Engineer: What surface does the nanobody cover on this target, a WGR domain-containing protein from Sirenicapillariaceae?

Analyst: The modelled site spans a helical stretch, the loop after it and a nearby strand. All structures and outcomes here are computed, not measured.

Engineer: The target sequence is: MNATITTIRKVTLNFFDPSCNSNKVWIGTVTSDGKFIAEWGRVLEGSHRQSKTKQFPSISQAENELDKKIAEKLGLWLSIHRNR

The starting nanobody, numbered sequentially rather than by an antibody scheme, is: EVQLVESGGGLVQAGGSLRLFCAASGFTFSDYFVAWLRQAPGKRREWVALILENGSPFYADSVKDRFTISRDNAKNTVSLQMNSLKPEDTAIYFCARGDLNGILLWGQGTQVTVSS

Folding the sequences together gives this model.
């Protein structure tokens, strides 16, 4: 039996806009075997989650990809938030 | 009280530089991402740069290689070095901090005006 794969880091970003019935989530996960897993979809309808996995040579490289994706998502979200 | 205060804005000639500062009161930046955004008259607010809690910086394509965001833990500030400024960089610049659950705190903004 191979060693248990564990989660090194997991980040959940919630994109909630009740004015247009939008409640979406993006989840980024780095695992101990160096994978970066992105999942996204509607929060209330979890059966419609999409997923993409990318293998990296090291945990450190997978974490760099996670940071990059976090920044991309936050940047887009911040650009649509017009109110203070 | 918890607040962010921006400073360092002003009038500058095209091609010049400015350094903006975002100072935190009532909290430390350690658990937050911090972003700079800008809003020109009549335009939507757009993000410019952000720095994650682990110090990783990211930039919008329009400012990449001209702007540098950095964190100063000793002063509890985040700064934005803006080089090679262009008239289209004219805007009110805001800093914001947030956590990854979408809770944001915004500053009041600082005006940057780049003249030809």
């Amino acid at each position: 039996m191979n060693a248990t794969i564990t989660t090194i880091r997991k980040v959940t970003l919630n994109f909630f806009d009740p004015s247009c019935n939008s409640n979406k989530v993006w989840i980024g996960t780095v695992t101990s075997d160096g994978k970066f897993i992105a999942e996204w979809g509607r929060v209330l309808e979890g059966s419609h989650r999409q997923s993409k996995t990318k293998q990296f040579p090291s945990i450190s490289q997978a974490e760099n990809e996670l940071d990059k994706k976090i920044a991309e998502k936050l940047g887009l979200w911040l650009s649509i938030h017009r109110n203070r | 009280e918890v607040q962010l205060v921006e400073s360092g804005g002003g009038l500058v000639q095209a091609g010049g530089s400015l350094r903006l500062f975002c100072a935190a009161s009532g909290f430390t930046f350690s658990d937050y991402f911090v972003a700079w955004l800008r809003q020109a008259p009549g335009k939507r607010r757009e993000w410019v740069a952000l720095i994650l809690e682990n110090g990783s910086p990211f930039y919008a394509d329009s400012v990449k290689d001209r702007f540098t965001i950095s964190r100063d833990n000793a002063k509890n500030t985040v700064s934005l070095q803006m080089n090679s400024l262009k008239p289209e960089d004219t805007a009110i610049y805001f800093c914001a901090r947030g956590d990854l659950n979408g809770i944001l705190l915004w500053g009041q903004g600082t005006q940057v005006t780049v003249s030809s």

Our baseline is the best design so far. What's the likely effect of G102M in CDR3?

Analyst: The start has no reliable pose, so G102 has no contacts to compare. The change likely brings a gain in binding, and it is kept. M102 rests against target F15, L74 and W77. A flexible, nonpolar side chain plausibly fills a hydrophobic patch that glycine cannot reach.

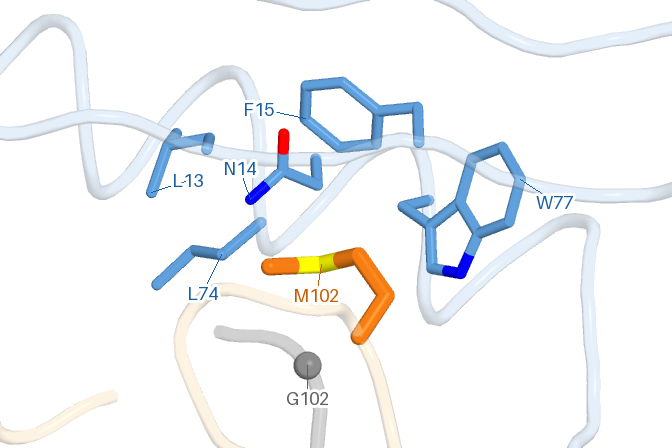
G102M near target F15, L74 and W77, with the old side chain gray, the new one orange and target residues blue. Throughout, dashed lines are the polar contacts of just the one model drawn; the description keeps to bonds found in a majority of the models.

Engineer: In CDR2, L52 lies against target D67 and I70. Where does L52Q land relative to the baseline?

Analyst: Far below it in the predictions, with no dependable pose. At this stage the interface may rely on leucine covering I70, a job ill suited to a polar amide.

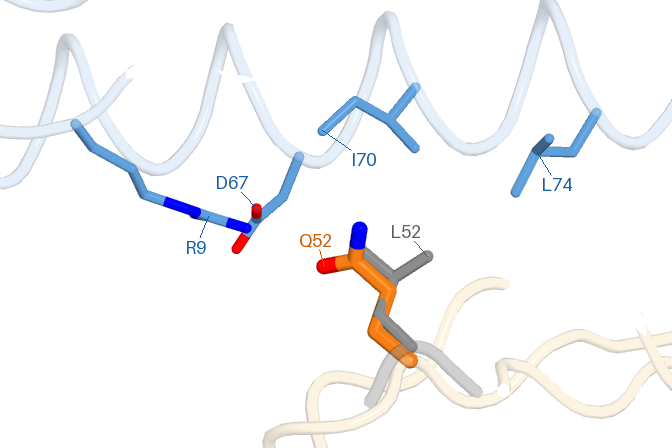
L52Q laid onto the earlier design's pose, near target R9, D67, I70 and L74.

Engineer: Suppose L52T replaces that same leucine. What happens to binding?

Analyst: It would probably weaken sharply, and the placement is again uncertain. Threonine is shorter and partly polar, so it presumably covers less of target I70.

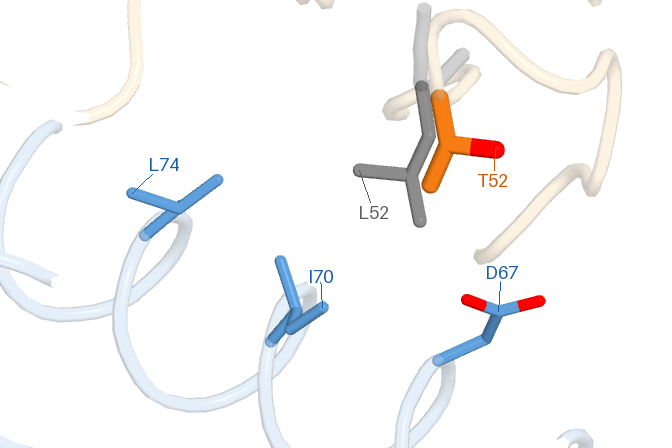
L52T with target D67, I70 and L74.

Engineer: Does L52N, at the same spot, give the target a stronger partner?

Analyst: No, a much weaker one is predicted, without a trustworthy pose. Asparagine is close to leucine in size, which suggests that this baseline needs the nonpolar character.

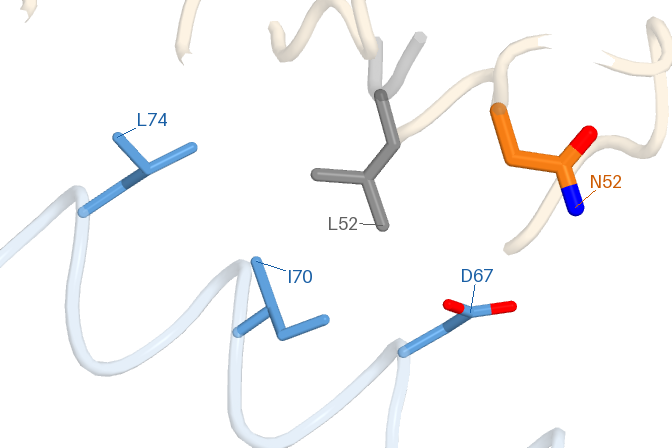
L52N with target D67, I70 and L74.

Engineer: L50, also in CDR2, sits on target A71 and L74. What's the likely effect of L50D?

Analyst: Likely a large loss in binding, and no convincing pose emerges. Burying a charge against two nonpolar side chains probably costs water contacts that nothing replaces.

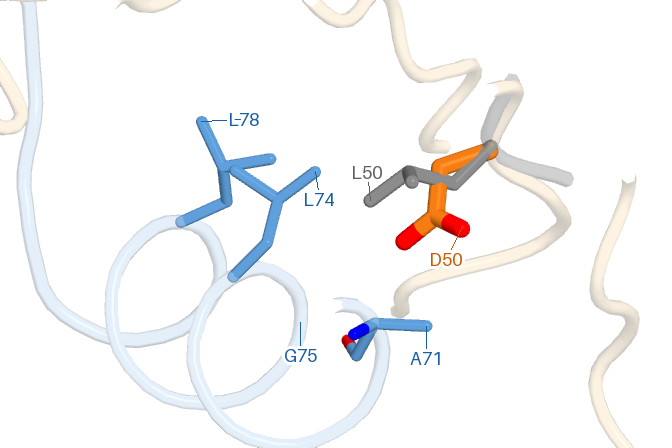
L50D with target A71, L74, G75 and L78.

Engineer: F58 in CDR2 spans target D67, K68 and A71. Where does F58V land?

Analyst: Below the baseline in predicted binding. Of those three, valine reaches only A71. Elsewhere, binder E53 gains a salt bridge to target R9 and binder W106 meets target N83, but these apparently cannot replace the ring's broad cover of the helix.

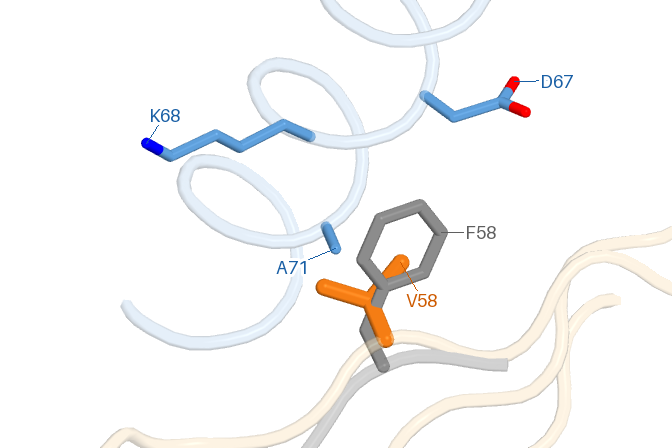
F58V with target D67, K68 and A71.

Engineer: Suppose F58Y goes in, keeping a ring over those three residues. What happens?

Analyst: Binding would probably weaken. Y58 touches the same three, but binder L52 loses target I70. The added hydroxyl may nudge CDR2 out of position, though the contacts do not establish that.

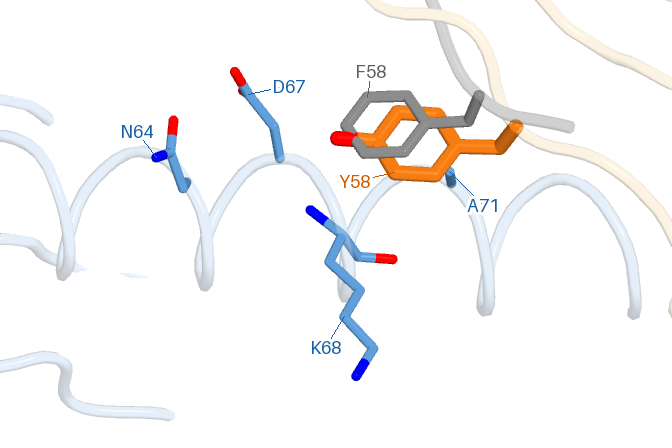
F58Y with target N64, D67, K68 and A71.

Engineer: Does L50F, over target A71 and L74, make a stronger partner?

Analyst: No, the prediction is a weaker one, with no reliable placement. Hydrophobicity alone seems insufficient, and a rigid ring may be too bulky this close to the helix.

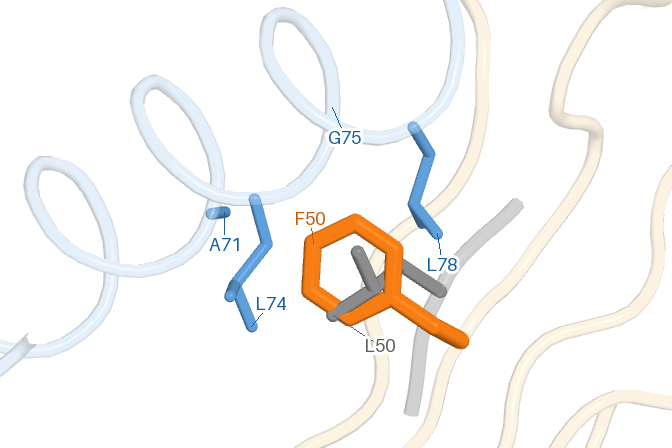
L50F with target A71, L74, G75 and L78.

Engineer: L100 in CDR3 contacts target V11 and L13, and its backbone hydrogen-bonds to that of target N14. What's the likely effect of L100Y?

Analyst: Likely a gain in binding, and this candidate becomes the baseline. Y100 keeps all those contacts and adds target I70. The larger ring appears to bridge strand and helix while preserving the backbone pairing.

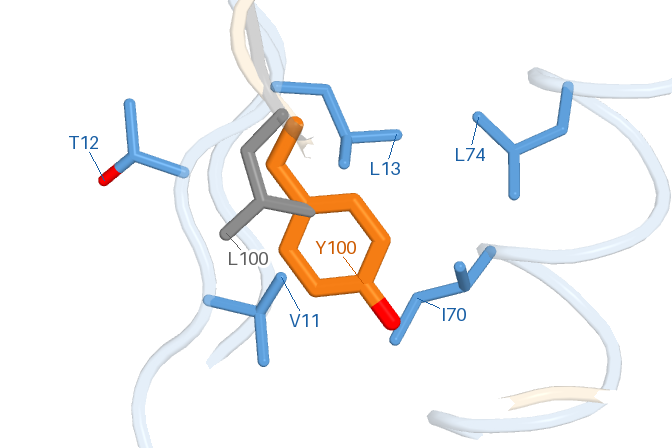
L100Y with target V11, T12, L13, I70 and L74.

Engineer: M102 lies on target F15, L74 and W77. Where does M102P land?

Analyst: Below the baseline, as modelled. Proline touches the same residues, and binder W47 even gains target L78, so the contacts don't explain the drop. Proline might constrain the loop or fill the patch less fully.

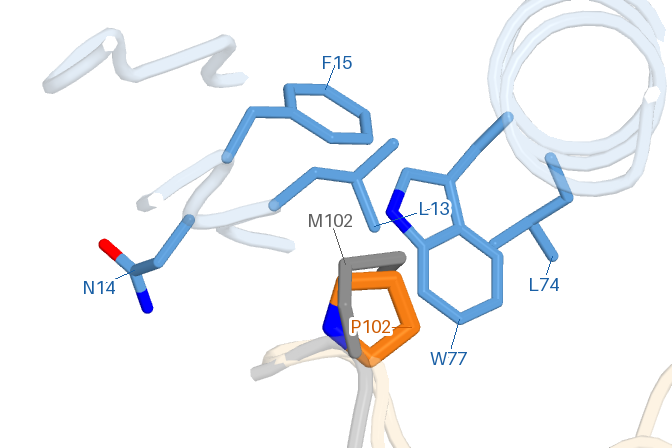
M102P with target L13, N14, F15, L74 and W77.

Engineer: L104 in CDR3 touches target L78. Suppose we introduce L104I?

Analyst: Binding would likely improve, so the change joins G102M and L100Y in the baseline. I104 still meets L78, while binder W47 gains a backbone hydrogen bond to target S79 and Y100 reaches target L74. Moving the side chain's branch point may let the whole nanobody settle more closely.

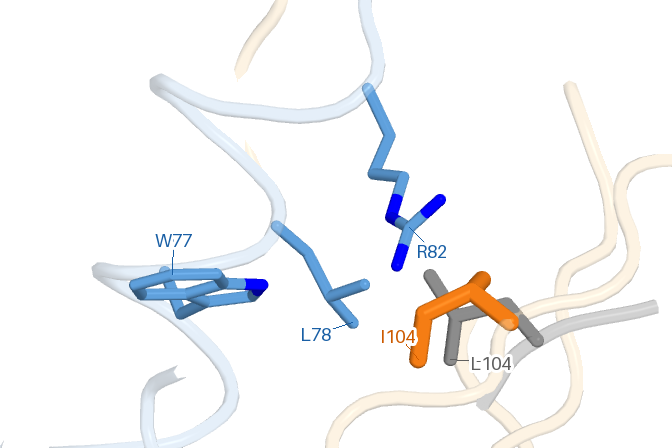
L104I with target W77, L78 and R82.

Engineer: L52 still rests on target D67 and I70. Does L52N make a stronger partner on this baseline?

Analyst: No, a roughly equivalent one is predicted, and leucine stays. N52 only grazes D67, and binder N54 loses its hydrogen bond to that residue. Yet the same change was very costly earlier. With Y100 and I104 present, the interface may depend less on position 52, perhaps because Y100 also covers I70. Neither change is tested alone for this effect.

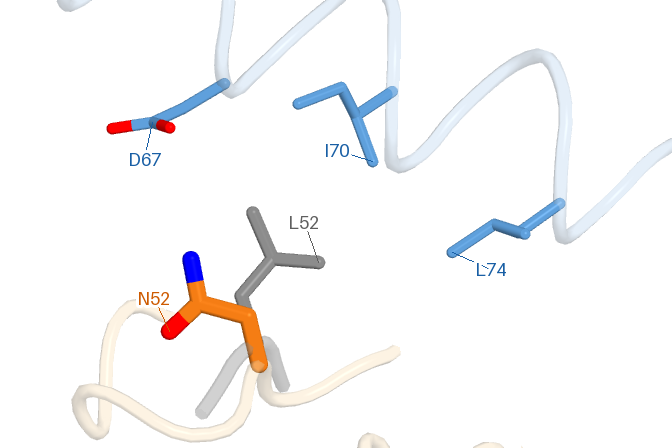
L52N with target D67, I70 and L74.

Engineer: S56 in CDR2 hydrogen-bonds to target D67. What's the likely effect of S56A?

Analyst: Likely no real change, so the baseline stands. Alanine cannot make that bond and just brushes D67. The bond may be worth little because water can satisfy both partners about as well.

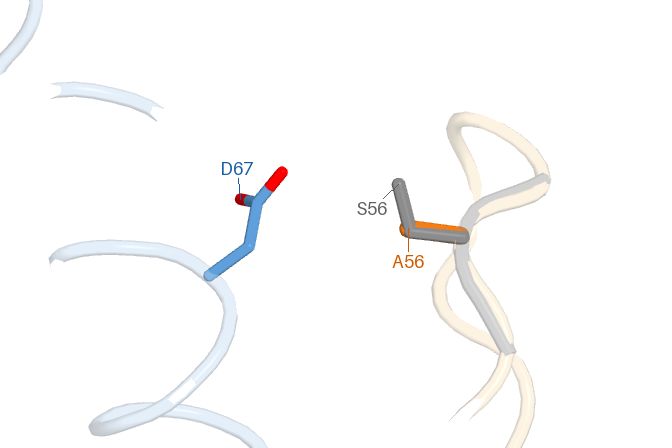
S56A with target D67.

Engineer: Nearby N54 also hydrogen-bonds to target D67. Where does N54I land?

Analyst: On par in the predictions, and it is not adopted. Isoleucine makes only glancing contact with target R9 and D67. Either bond to D67 seems dispensable on its own, though no candidate changes both donors.

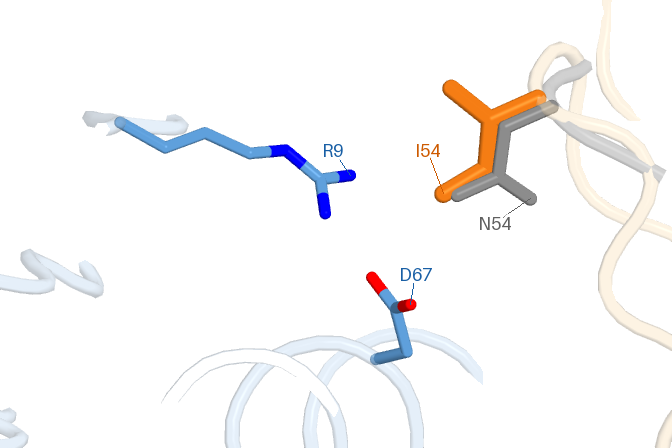
N54I with target R9 and D67.

Engineer: Suppose L50M replaces the leucine on target A71 and L74. What happens?

Analyst: Probably little change in binding, and L50 remains. Methionine keeps both contacts. Being nonpolar, flexible and similar in volume, it can presumably adapt to the same space.

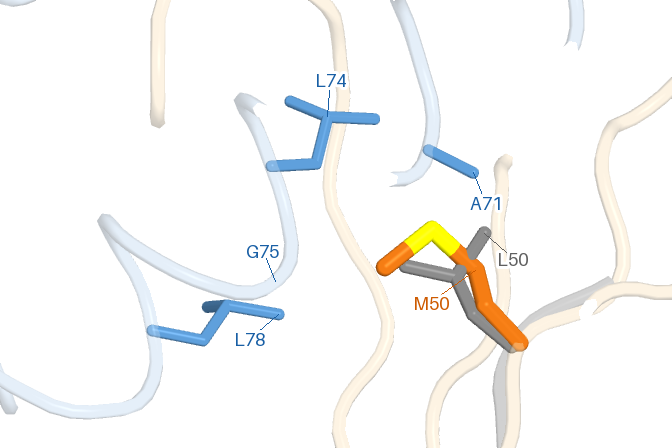
L50M with target A71, L74, G75 and L78.

Engineer: Does L50Y, facing those same residues, make a stronger partner?

Analyst: No, a far weaker one is expected, and its pose is uncertain. Tyrosine brings both bulk and a polar hydroxyl. Together with aspartate, phenylalanine and methionine, it suggests a snug site suited to a medium-sized aliphatic side chain.

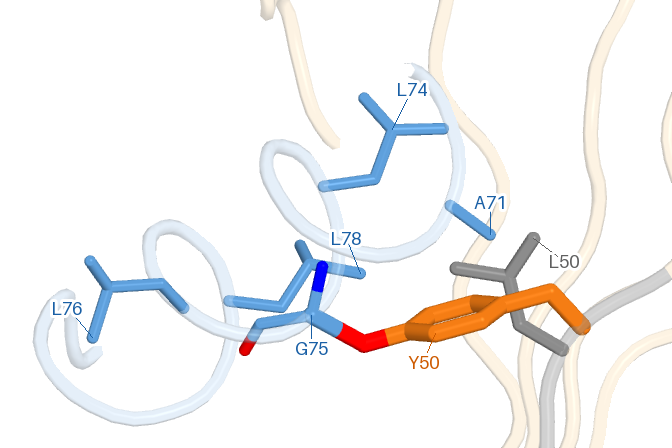
L50Y with target A71, L74, G75, L76 and L78.

Engineer: F33 in CDR1 covers target L74 and L78. What's the likely effect of F33I?

Analyst: Likely a large loss in binding. I33 keeps L74 but misses L78, and binder Y100 loses target I70 and L74. Binder M102 gains contact with target L13 and a backbone hydrogen bond to W77, apparently too little to compensate. The ring may both cover the helix and support neighboring binder side chains.

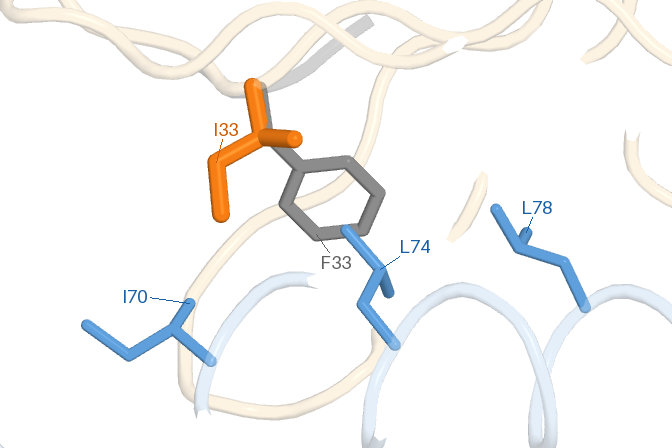
F33I with target I70, L74 and L78.

Engineer: Where does F33V land, replacing that same ring?

Analyst: Below the baseline in predicted binding. Valine also keeps target L74 and misses L78. Binder M102 gains target L13, while binder L50 loses L74. Both smaller residues thus seem to disturb nearby packing. Valine costs less than isoleucine, so size alone is not the explanation.

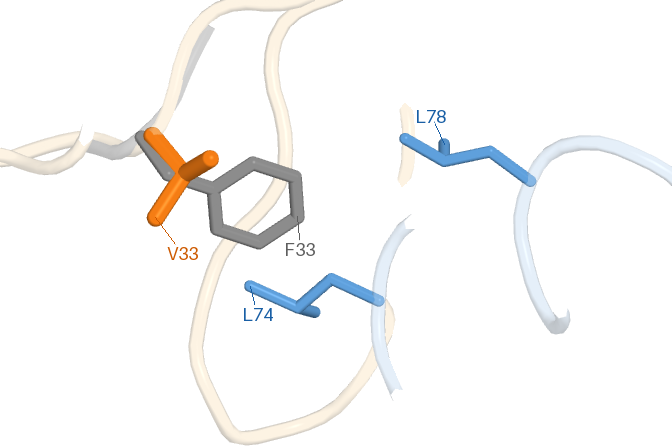
F33V with target L74 and L78.

Engineer: Which design comes out best overall?

Analyst: The one carrying G102M, L100Y and L104I. It is predicted to bind far better than the start, with moderate confidence in the interface. Its sequence is: EVQLVESGGGLVQAGGSLRLFCAASGFTFSDYFVAWLRQAPGKRREWVALILENGSPFYADSVKDRFTISRDNAKNTVSLQMNSLKPEDTAIYFCARGDYNMIILWGQGTQVTVSS

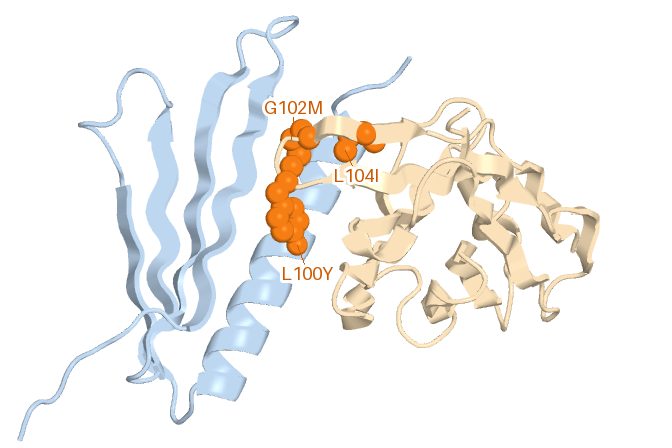
The whole final complex, with the target pale blue, the binder pale orange and side chains that differ from the start as orange spheres.

Engineer: So what does this target want from a binder?

Analyst: The predictions favor well-fitted nonpolar cover of target I70, A71, L74, W77 and L78, extending to V11, L13 and F15 on the strand. In CDR3, that means tyrosine at 100 to span strand and helix, flexible methionine at 102 and isoleucine at 104. They also favor phenylalanine at binder positions 33 and 58, and leucine or methionine at 50. Framework residues L37, W47 and W106 add contacts around the end of the helix, but are never varied.

Leucine is the safer choice at binder position 52, although asparagine is tolerated once CDR3 carries all three changes. The individual hydrogen bonds from 54 and 56 to target D67 seem to matter little. The predictions argue against aspartate or rings at 50, small branched residues at 33, valine or tyrosine at 58, and proline at 102.